# Substitutions in a minibinder against an EthD domain-containing protein

The target is an EthD domain-containing protein from Pleosporales.

Target sequence: MSTTAPAILVFYTRRPDFTPAQFREYMESKYIPIIKEVFGPLAPVLTTVRYVERCGSGFGDRLGATLASKHRNDENAPVVLVGYPKDLGWDAMVEMSFKDDLHLMQCYAASNSAEAQRMKDAEEEFTIPEVMKVVLMDRVYMTDRREDEKKES

Starting binder sequence: NDDDDSNATGLTVPEILVRFATHLINIIQAAKARGETVPLSEAEAAIRRFLDDHGVESKRLRRVVARVFNFVVAILGVKDGRVLPERR

Backbone model:
Amino acid sequence: MSTTAPAILVFYTRRPDFTPAQFREYMESKYIPIIKEVFGPLAPVLTTVRYVERCGSGFGDRLGATLASKHRNDENAPVVLVGYPKDLGWDAMVEMSFKDDLHLMQCYAASNSAEAQRMKDAEEEFTIPEVMKVVLMDRVYMTDRREDEKKES
Amino acid sequence: NDDDDSNATGLTVPEILVRFATHLINIIQAAKARGETVPLSEAEAAIRRFLDDHGVESKRLRRVVARVFNFVVAILGVKDGRVLPERR
């Protein structure tokens, strides 16, 4: 499908008193459901949550990450394949996709209502809102090897 | 009670804000269908007309409507004082 699906990325940083596992649990069991309840029919069409992989005892070393070996005993350090762990300050990247620009604008409008306070309150419980980043994304470009394989057959 | 910020229409604040965003986009799309763009000043006048039509007198609510307006305009973009009909 060549239709542009507008999206935002939200970068969340976990509170220091949450472990990565507790952060994931709160995100999926409480925060995302609250977003769905607050926005109802205006909620994003697709929500994708991606969590930063954390160093266990040597996971980054097995993947050859340049600085992962210096952090292999810090189970909370991010696994960074290229670059430095200190450059990665967030724990989750959430993509929210909308039907069209109108839907995105309507959702933004609704987020300015008092009903959205529940969402903001929940954010304060497990994230550091002061460093949260919300980024409007440009058009997506995709390539799909499976589609390329169909053309070759 | 934020629902007590209702206006002459009986709509809740979220309903007003969603209606405003929809209305502004409809104006811009109607101009696009005519092969035109909307001057920023005309889009700003649409705010005033919308607020009057919905009996919105609250300074707080008018400020929130202005914030929604600024977001819509920022998403679409402005060139030569005119609101672009669709995001680049």

All structures and binding outcomes here are computed predictions, not measurements.

## Step 1: L17→I

Is L17→I, in the binder's first helix, a favourable change for binding?

Result: No, it is predicted to be unfavourable. Leucine rests against target A109 and N112, whereas the isoleucine variant cannot be placed reliably. Branching nearer the backbone may fit poorly here. The starting design remains the incumbent, the best so far.

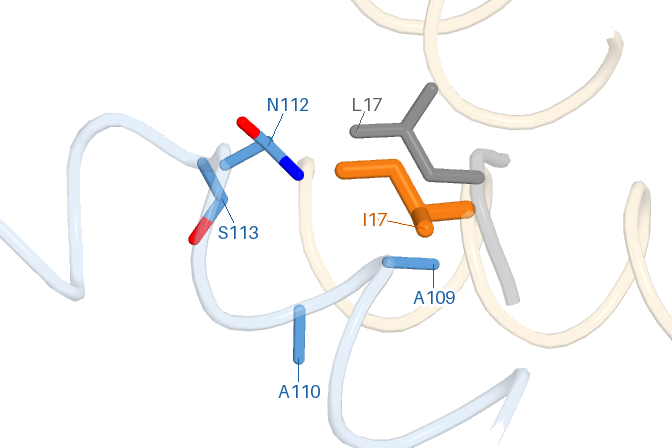
L17→I near target A109, N112 and S113, with the old side chain gray, the new one orange and target residues blue. Here and below, any dashes link polar atoms that lie close in one sampled model; the text follows the consensus of the predictions, so the two can differ.

## Step 2: P14→K

Should the P14→K variant bind worse than the incumbent?

Result: No, it is predicted to bind better. In helix 1, proline touches target S113 and E115. Lysine keeps both contacts, reaches A110, hydrogen-bonds to the V38 backbone and forms a salt bridge with E115. Its longer reach probably helps, and K14 is carried forward.

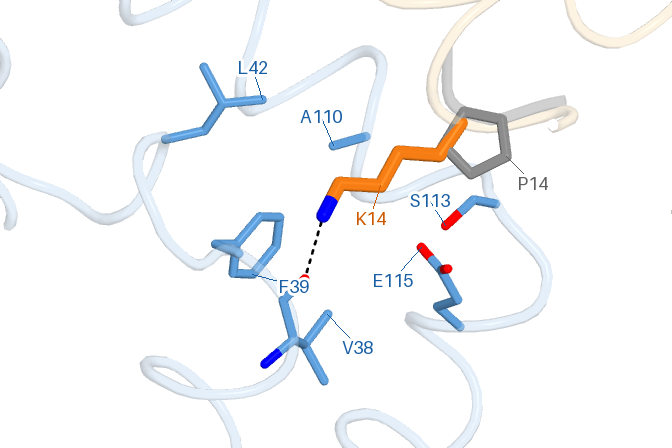
P14→K among target V38, A110, S113 and E115.

## Step 3: A21→Y

Does the A21→Y variant gain or lose affinity?

Result: It loses a great deal of predicted affinity. This helix 1 alanine only grazes target L102, M105 and A109. With tyrosine, no dependable binding arrangement emerges, suggesting too little room for a ring.

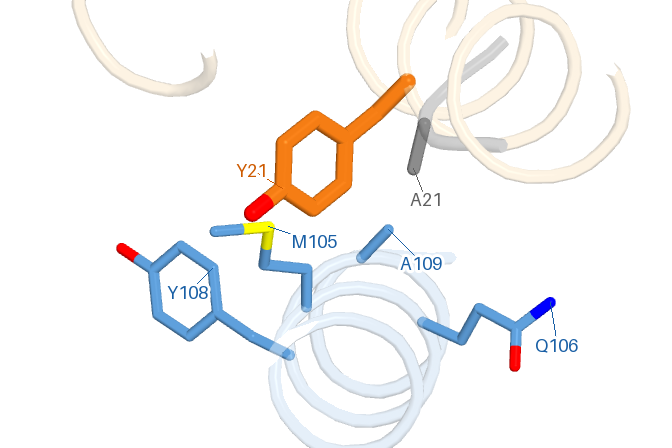
A21→Y beside target M105, Q106, Y108 and A109.

## Step 4: I25→Y

Following I25→Y, how does the binder compare with the incumbent?

Result: It is predicted to bind far better, and Y25 is kept. Both side chains extend from helix 1 onto target L102 and M105. The broad ring may cover this hydrophobic patch more fully, though the unchanged partners alone do not explain the gain.

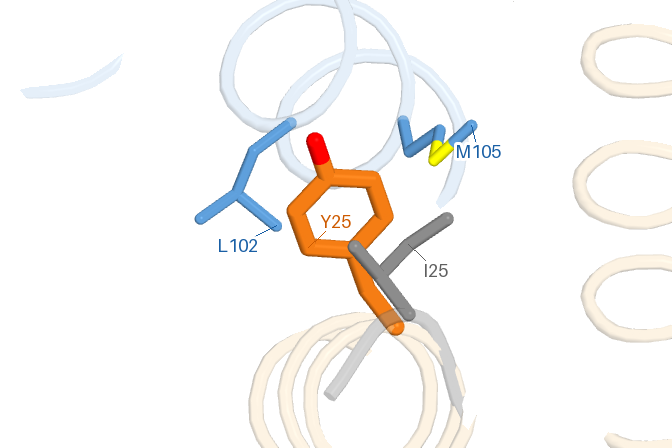
I25→Y with target L102 and M105.

## Step 5: A21→L

Would A21→L be favourable for binding?

Result: No, the prediction is strongly unfavourable. Alanine just brushes target M105 and A109, and leucine leaves the complex uncertain. A hydrophobic group should suit these neighbours, so size is the likelier problem.

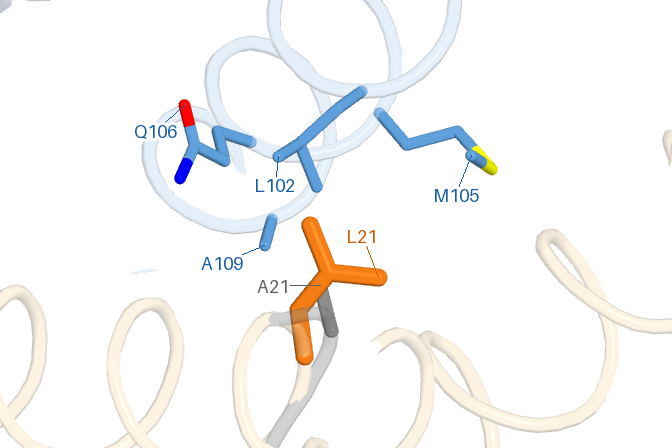
A21→L near target L102, M105 and A109.

## Step 6: A21→R

Should we expect weaker binding from A21→R?

Result: Yes, it is predicted to bind far worse than the incumbent. Alanine's light contact with target M105 and A109 gives way to an unreliable placement. Aromatic, aliphatic and charged replacements all fare badly, which points to crowding.

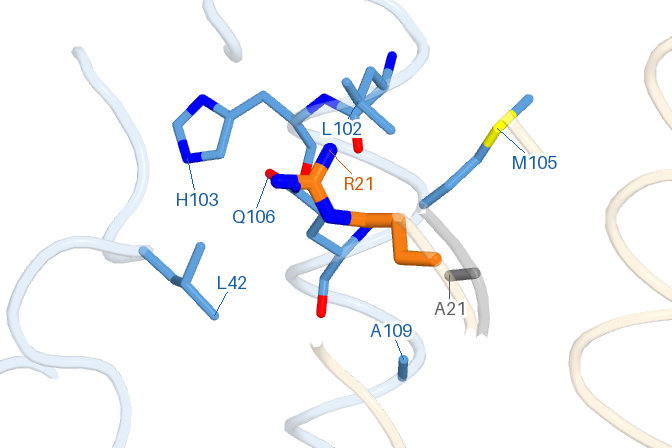
A21→R, laid onto the earlier design's pose, near target L102, M105, Q106 and A109.

## Step 7: T12→S

Is affinity gained or lost with T12→S?

Result: Neither; predicted affinity is about the same. Either loop residue only skims target E115, so threonine's methyl group seems dispensable. Binder R87 gains packing against target D101, but the incumbent stays.

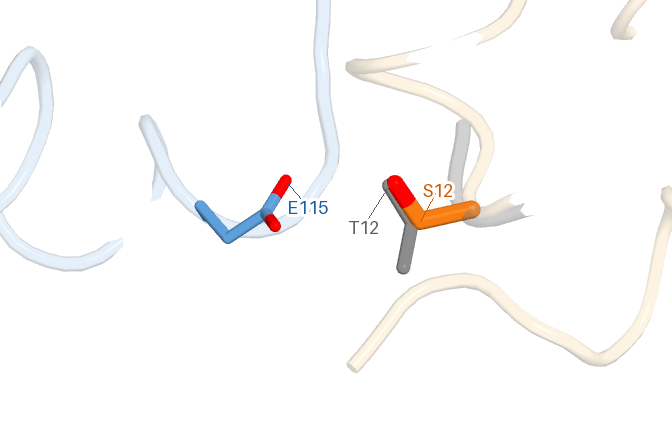
T12→S beside target E115.

## Step 8: K14→V

After K14→V, how does binding compare with the incumbent's?

Result: It is predicted to be worse. Valine still touches target S113 and E115 but loses A110 and the hydrogen bond to the V38 backbone. It is probably too short to span this site.

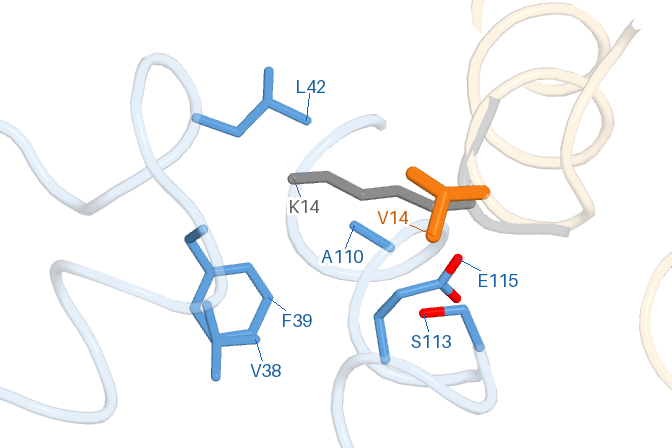
K14→V among target V38, A110, S113 and E115.

## Step 9: K14→R

Is K14→R a favourable substitution?

Result: It is predicted to be neutral, so lysine stays. Arginine hydrogen-bonds to the backbones of target V38 and F39 and lies against F39, A110 and E115, giving up S113. One long, positive side chain apparently stands in for another.

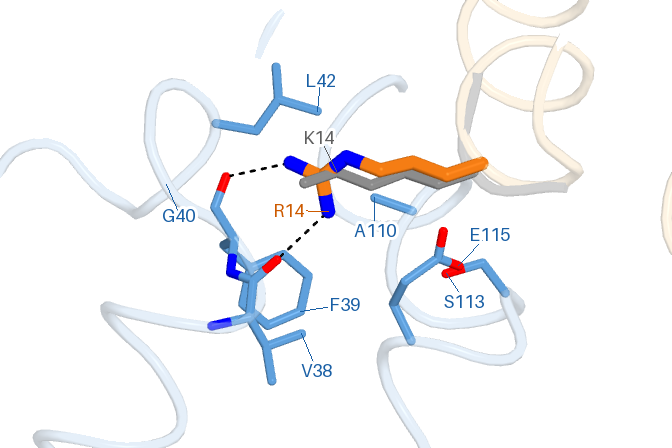
K14→R with target V38, F39, A110 and E115.

## Step 10: F71→A

Should the F71→A variant bind less well than the incumbent?

Result: Yes, its modelled binding is worse. From helix 3, phenylalanine covers target L104, M105 and Y108, while alanine reaches only Y108. Binder I75 picks up target L104, but this seems not to replace the ring's hydrophobic surface.

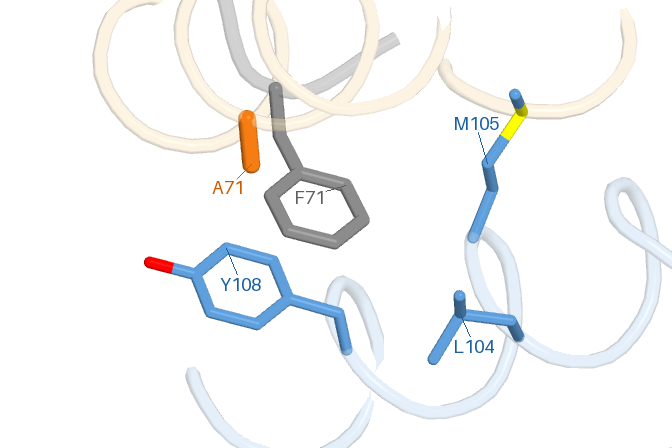
F71→A beside target L104, M105 and Y108.

## Step 11: F71→M

Does F71→M raise or lower affinity?

Result: It lowers predicted affinity. Methionine holds target M105 and Y108 but loses L104, which binder I75 again picks up. A flexible chain may fill this surface less well than a flat ring.

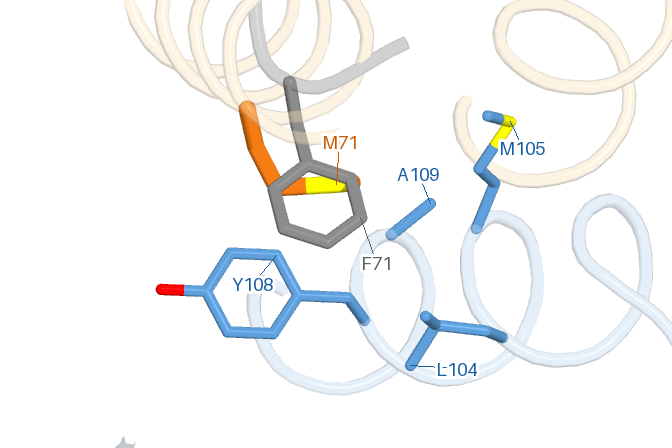
F71→M near target L104, M105, Y108 and A109.

## Step 12: A8→D

With A8→D, how does the binder fare against the incumbent?

Result: It is expected to bind comparably. Neither residue at this loop position makes lasting contact with the target, so the added charge presumably has little to act on. Alanine stays.

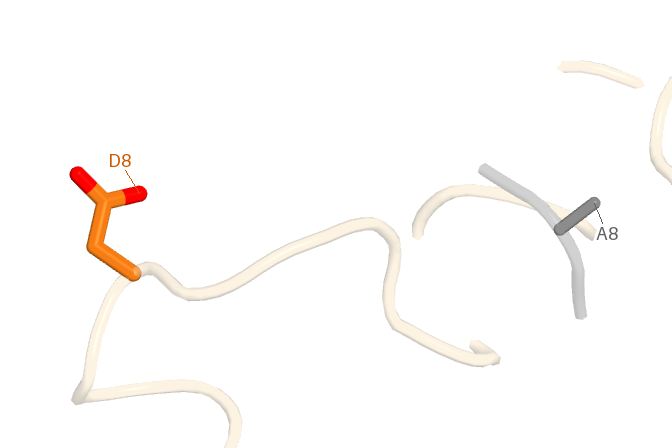
A8→D, with the old binder laid onto the new pose and no target residue close enough to draw.

## Step 13: K14→F

Does K14→F favour binding?

Result: The prediction is neutral, and lysine is retained. Phenylalanine loses the hydrogen bond to target V38 but nestles against F39, L42, A110 and E115, with a backbone hydrogen bond to E115. Packing may offset the loss, and positive charge appears optional.

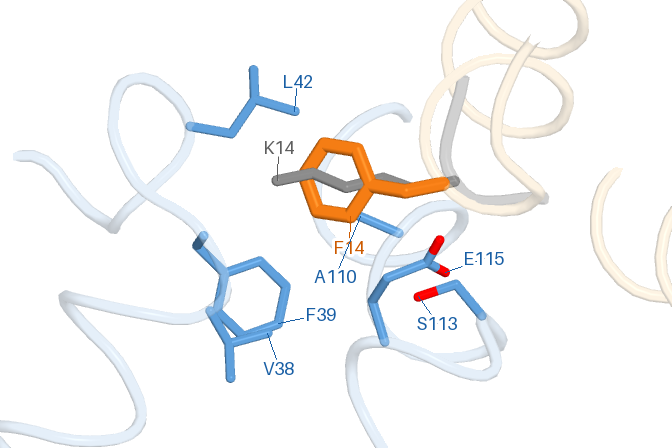
K14→F among target V38, F39, L42, A110 and E115.

## Step 14: V13→S

Should V13→S leave the binder weaker than the incumbent?

Result: No, it is expected to bind better, and S13 is carried forward. In helix 1, valine touches only target S113. Serine adds A114 and hydrogen-bonds to its backbone, which valine's side chain cannot do. Binder K14 also gains hydrogen bonds to target F39 and E115, so this stretch may seat better as a whole.

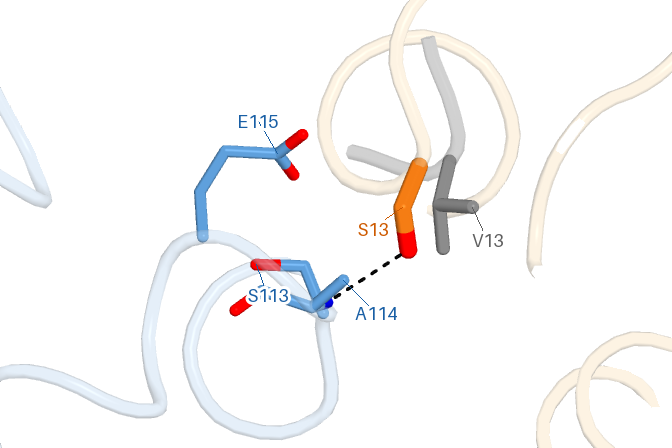
V13→S beside target S113, A114 and E115.

## Step 15: I75→M

Does the I75→M variant gain affinity or lose it?

Result: Neither; computed affinity is essentially unchanged, so isoleucine stays. In helix 3, methionine keeps target M105 and trades L136 for D101 and L104, while binder F71 loses its L104 contact. These shifts may cancel out.

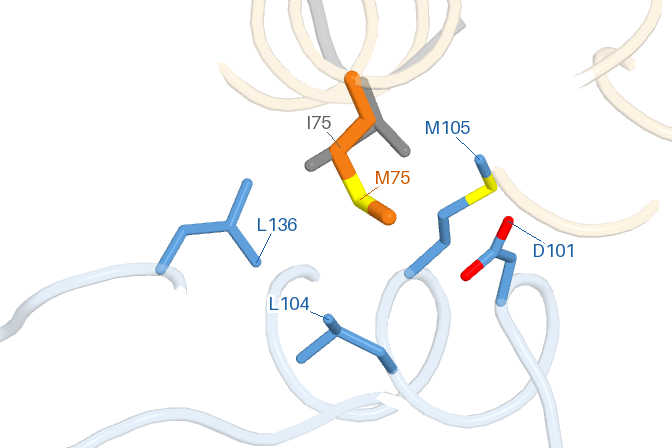
I75→M with target D101, L104, M105 and L136.

## Step 16: S13→Q

Following S13→Q, how does binding compare?

Result: It is predicted to be comparable, and serine remains. Glutamine preserves the contacts with target S113 and A114, including the hydrogen bond to the A114 backbone, which may be what matters. An added backbone hydrogen bond to target E115 brings no evident benefit.

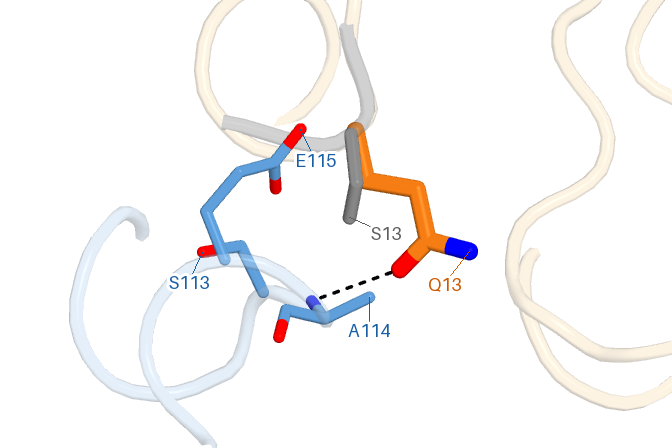
S13→Q near target S113, A114 and E115.

## Step 17: R87→P

Is R87→P a helpful change for binding?

Result: It is predicted to be neither helpful nor harmful, so arginine stays. Proline still touches target D101 but cannot form arginine's salt bridge with it. That bridge, made from a loop near the binder's end, seems to contribute little.

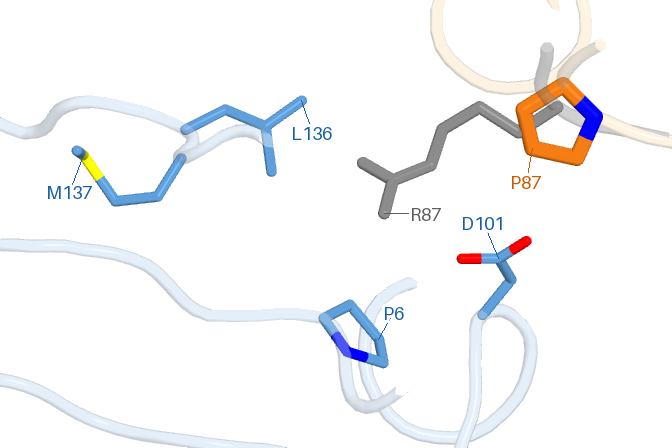
R87→P among target P6, D101, L136 and M137.

## Step 18: K14→Q

Should the K14→Q variant bind worse than the incumbent?

Result: No, predicted binding is about the same, and lysine is kept. Glutamine loses the hydrogen bond to target F39 but retains those to V38 and E115, along with the A110 contact. Again, reach seems to matter more than charge.

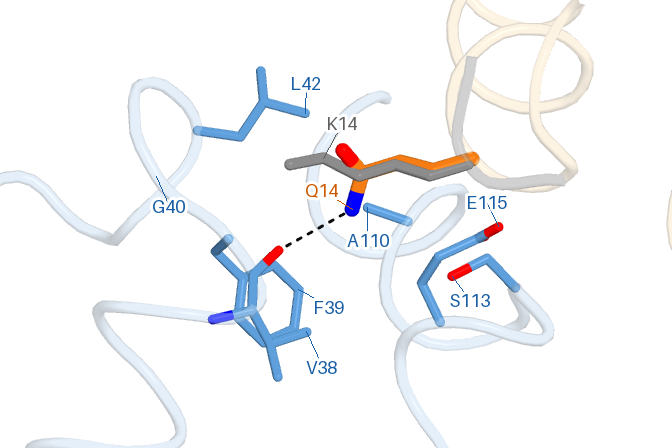
K14→Q with target V38, F39, A110 and E115.

## The design with V13→S, P14→K and I25→Y

The best design overall carries these three substitutions and is predicted to bind far better than the start.

Final sequence: NDDDDSNATGLTSKEILVRFATHLYNIIQAAKARGETVPLSEAEAAIRRFLDDHGVESKRLRRVVARVFNFVVAILGVKDGRVLPERR

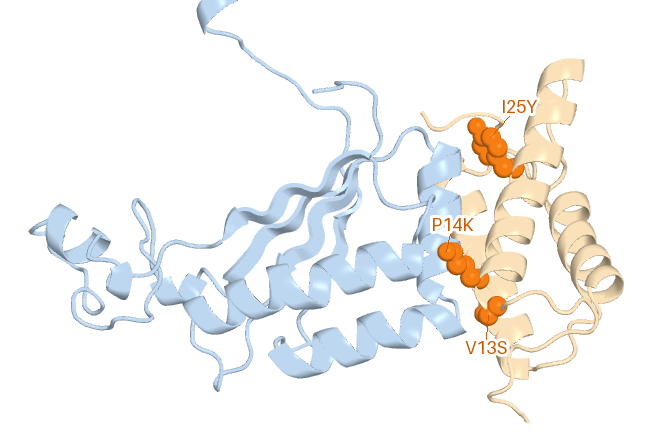
The whole final complex, with the target pale blue, the binder pale orange and the side chains changed by V13→S, P14→K and I25→Y as orange spheres.

## What this target wants from a binder

The predictions favour aromatic side chains over the target's hydrophobic helical surface: binder Y25 on target L102 and M105, and binder F71 on target L104, M105 and Y108. Facing the same helix, binder position 21 does best as a small alanine, and position 17 prefers leucine to isoleucine.

At binder position 13, they favour a polar residue, serine or glutamine, that can hydrogen-bond to the backbone of target A114. Binder position 14 seems to need reach, since lysine, arginine, glutamine and phenylalanine all touch target A110 and fare alike. The substitutions tried at binder positions 8, 12, 75 and 87 make little difference.

The predictions argue against proline or valine at binder position 14, against giving up the ring at 71 and, most strongly, against bulk at 21.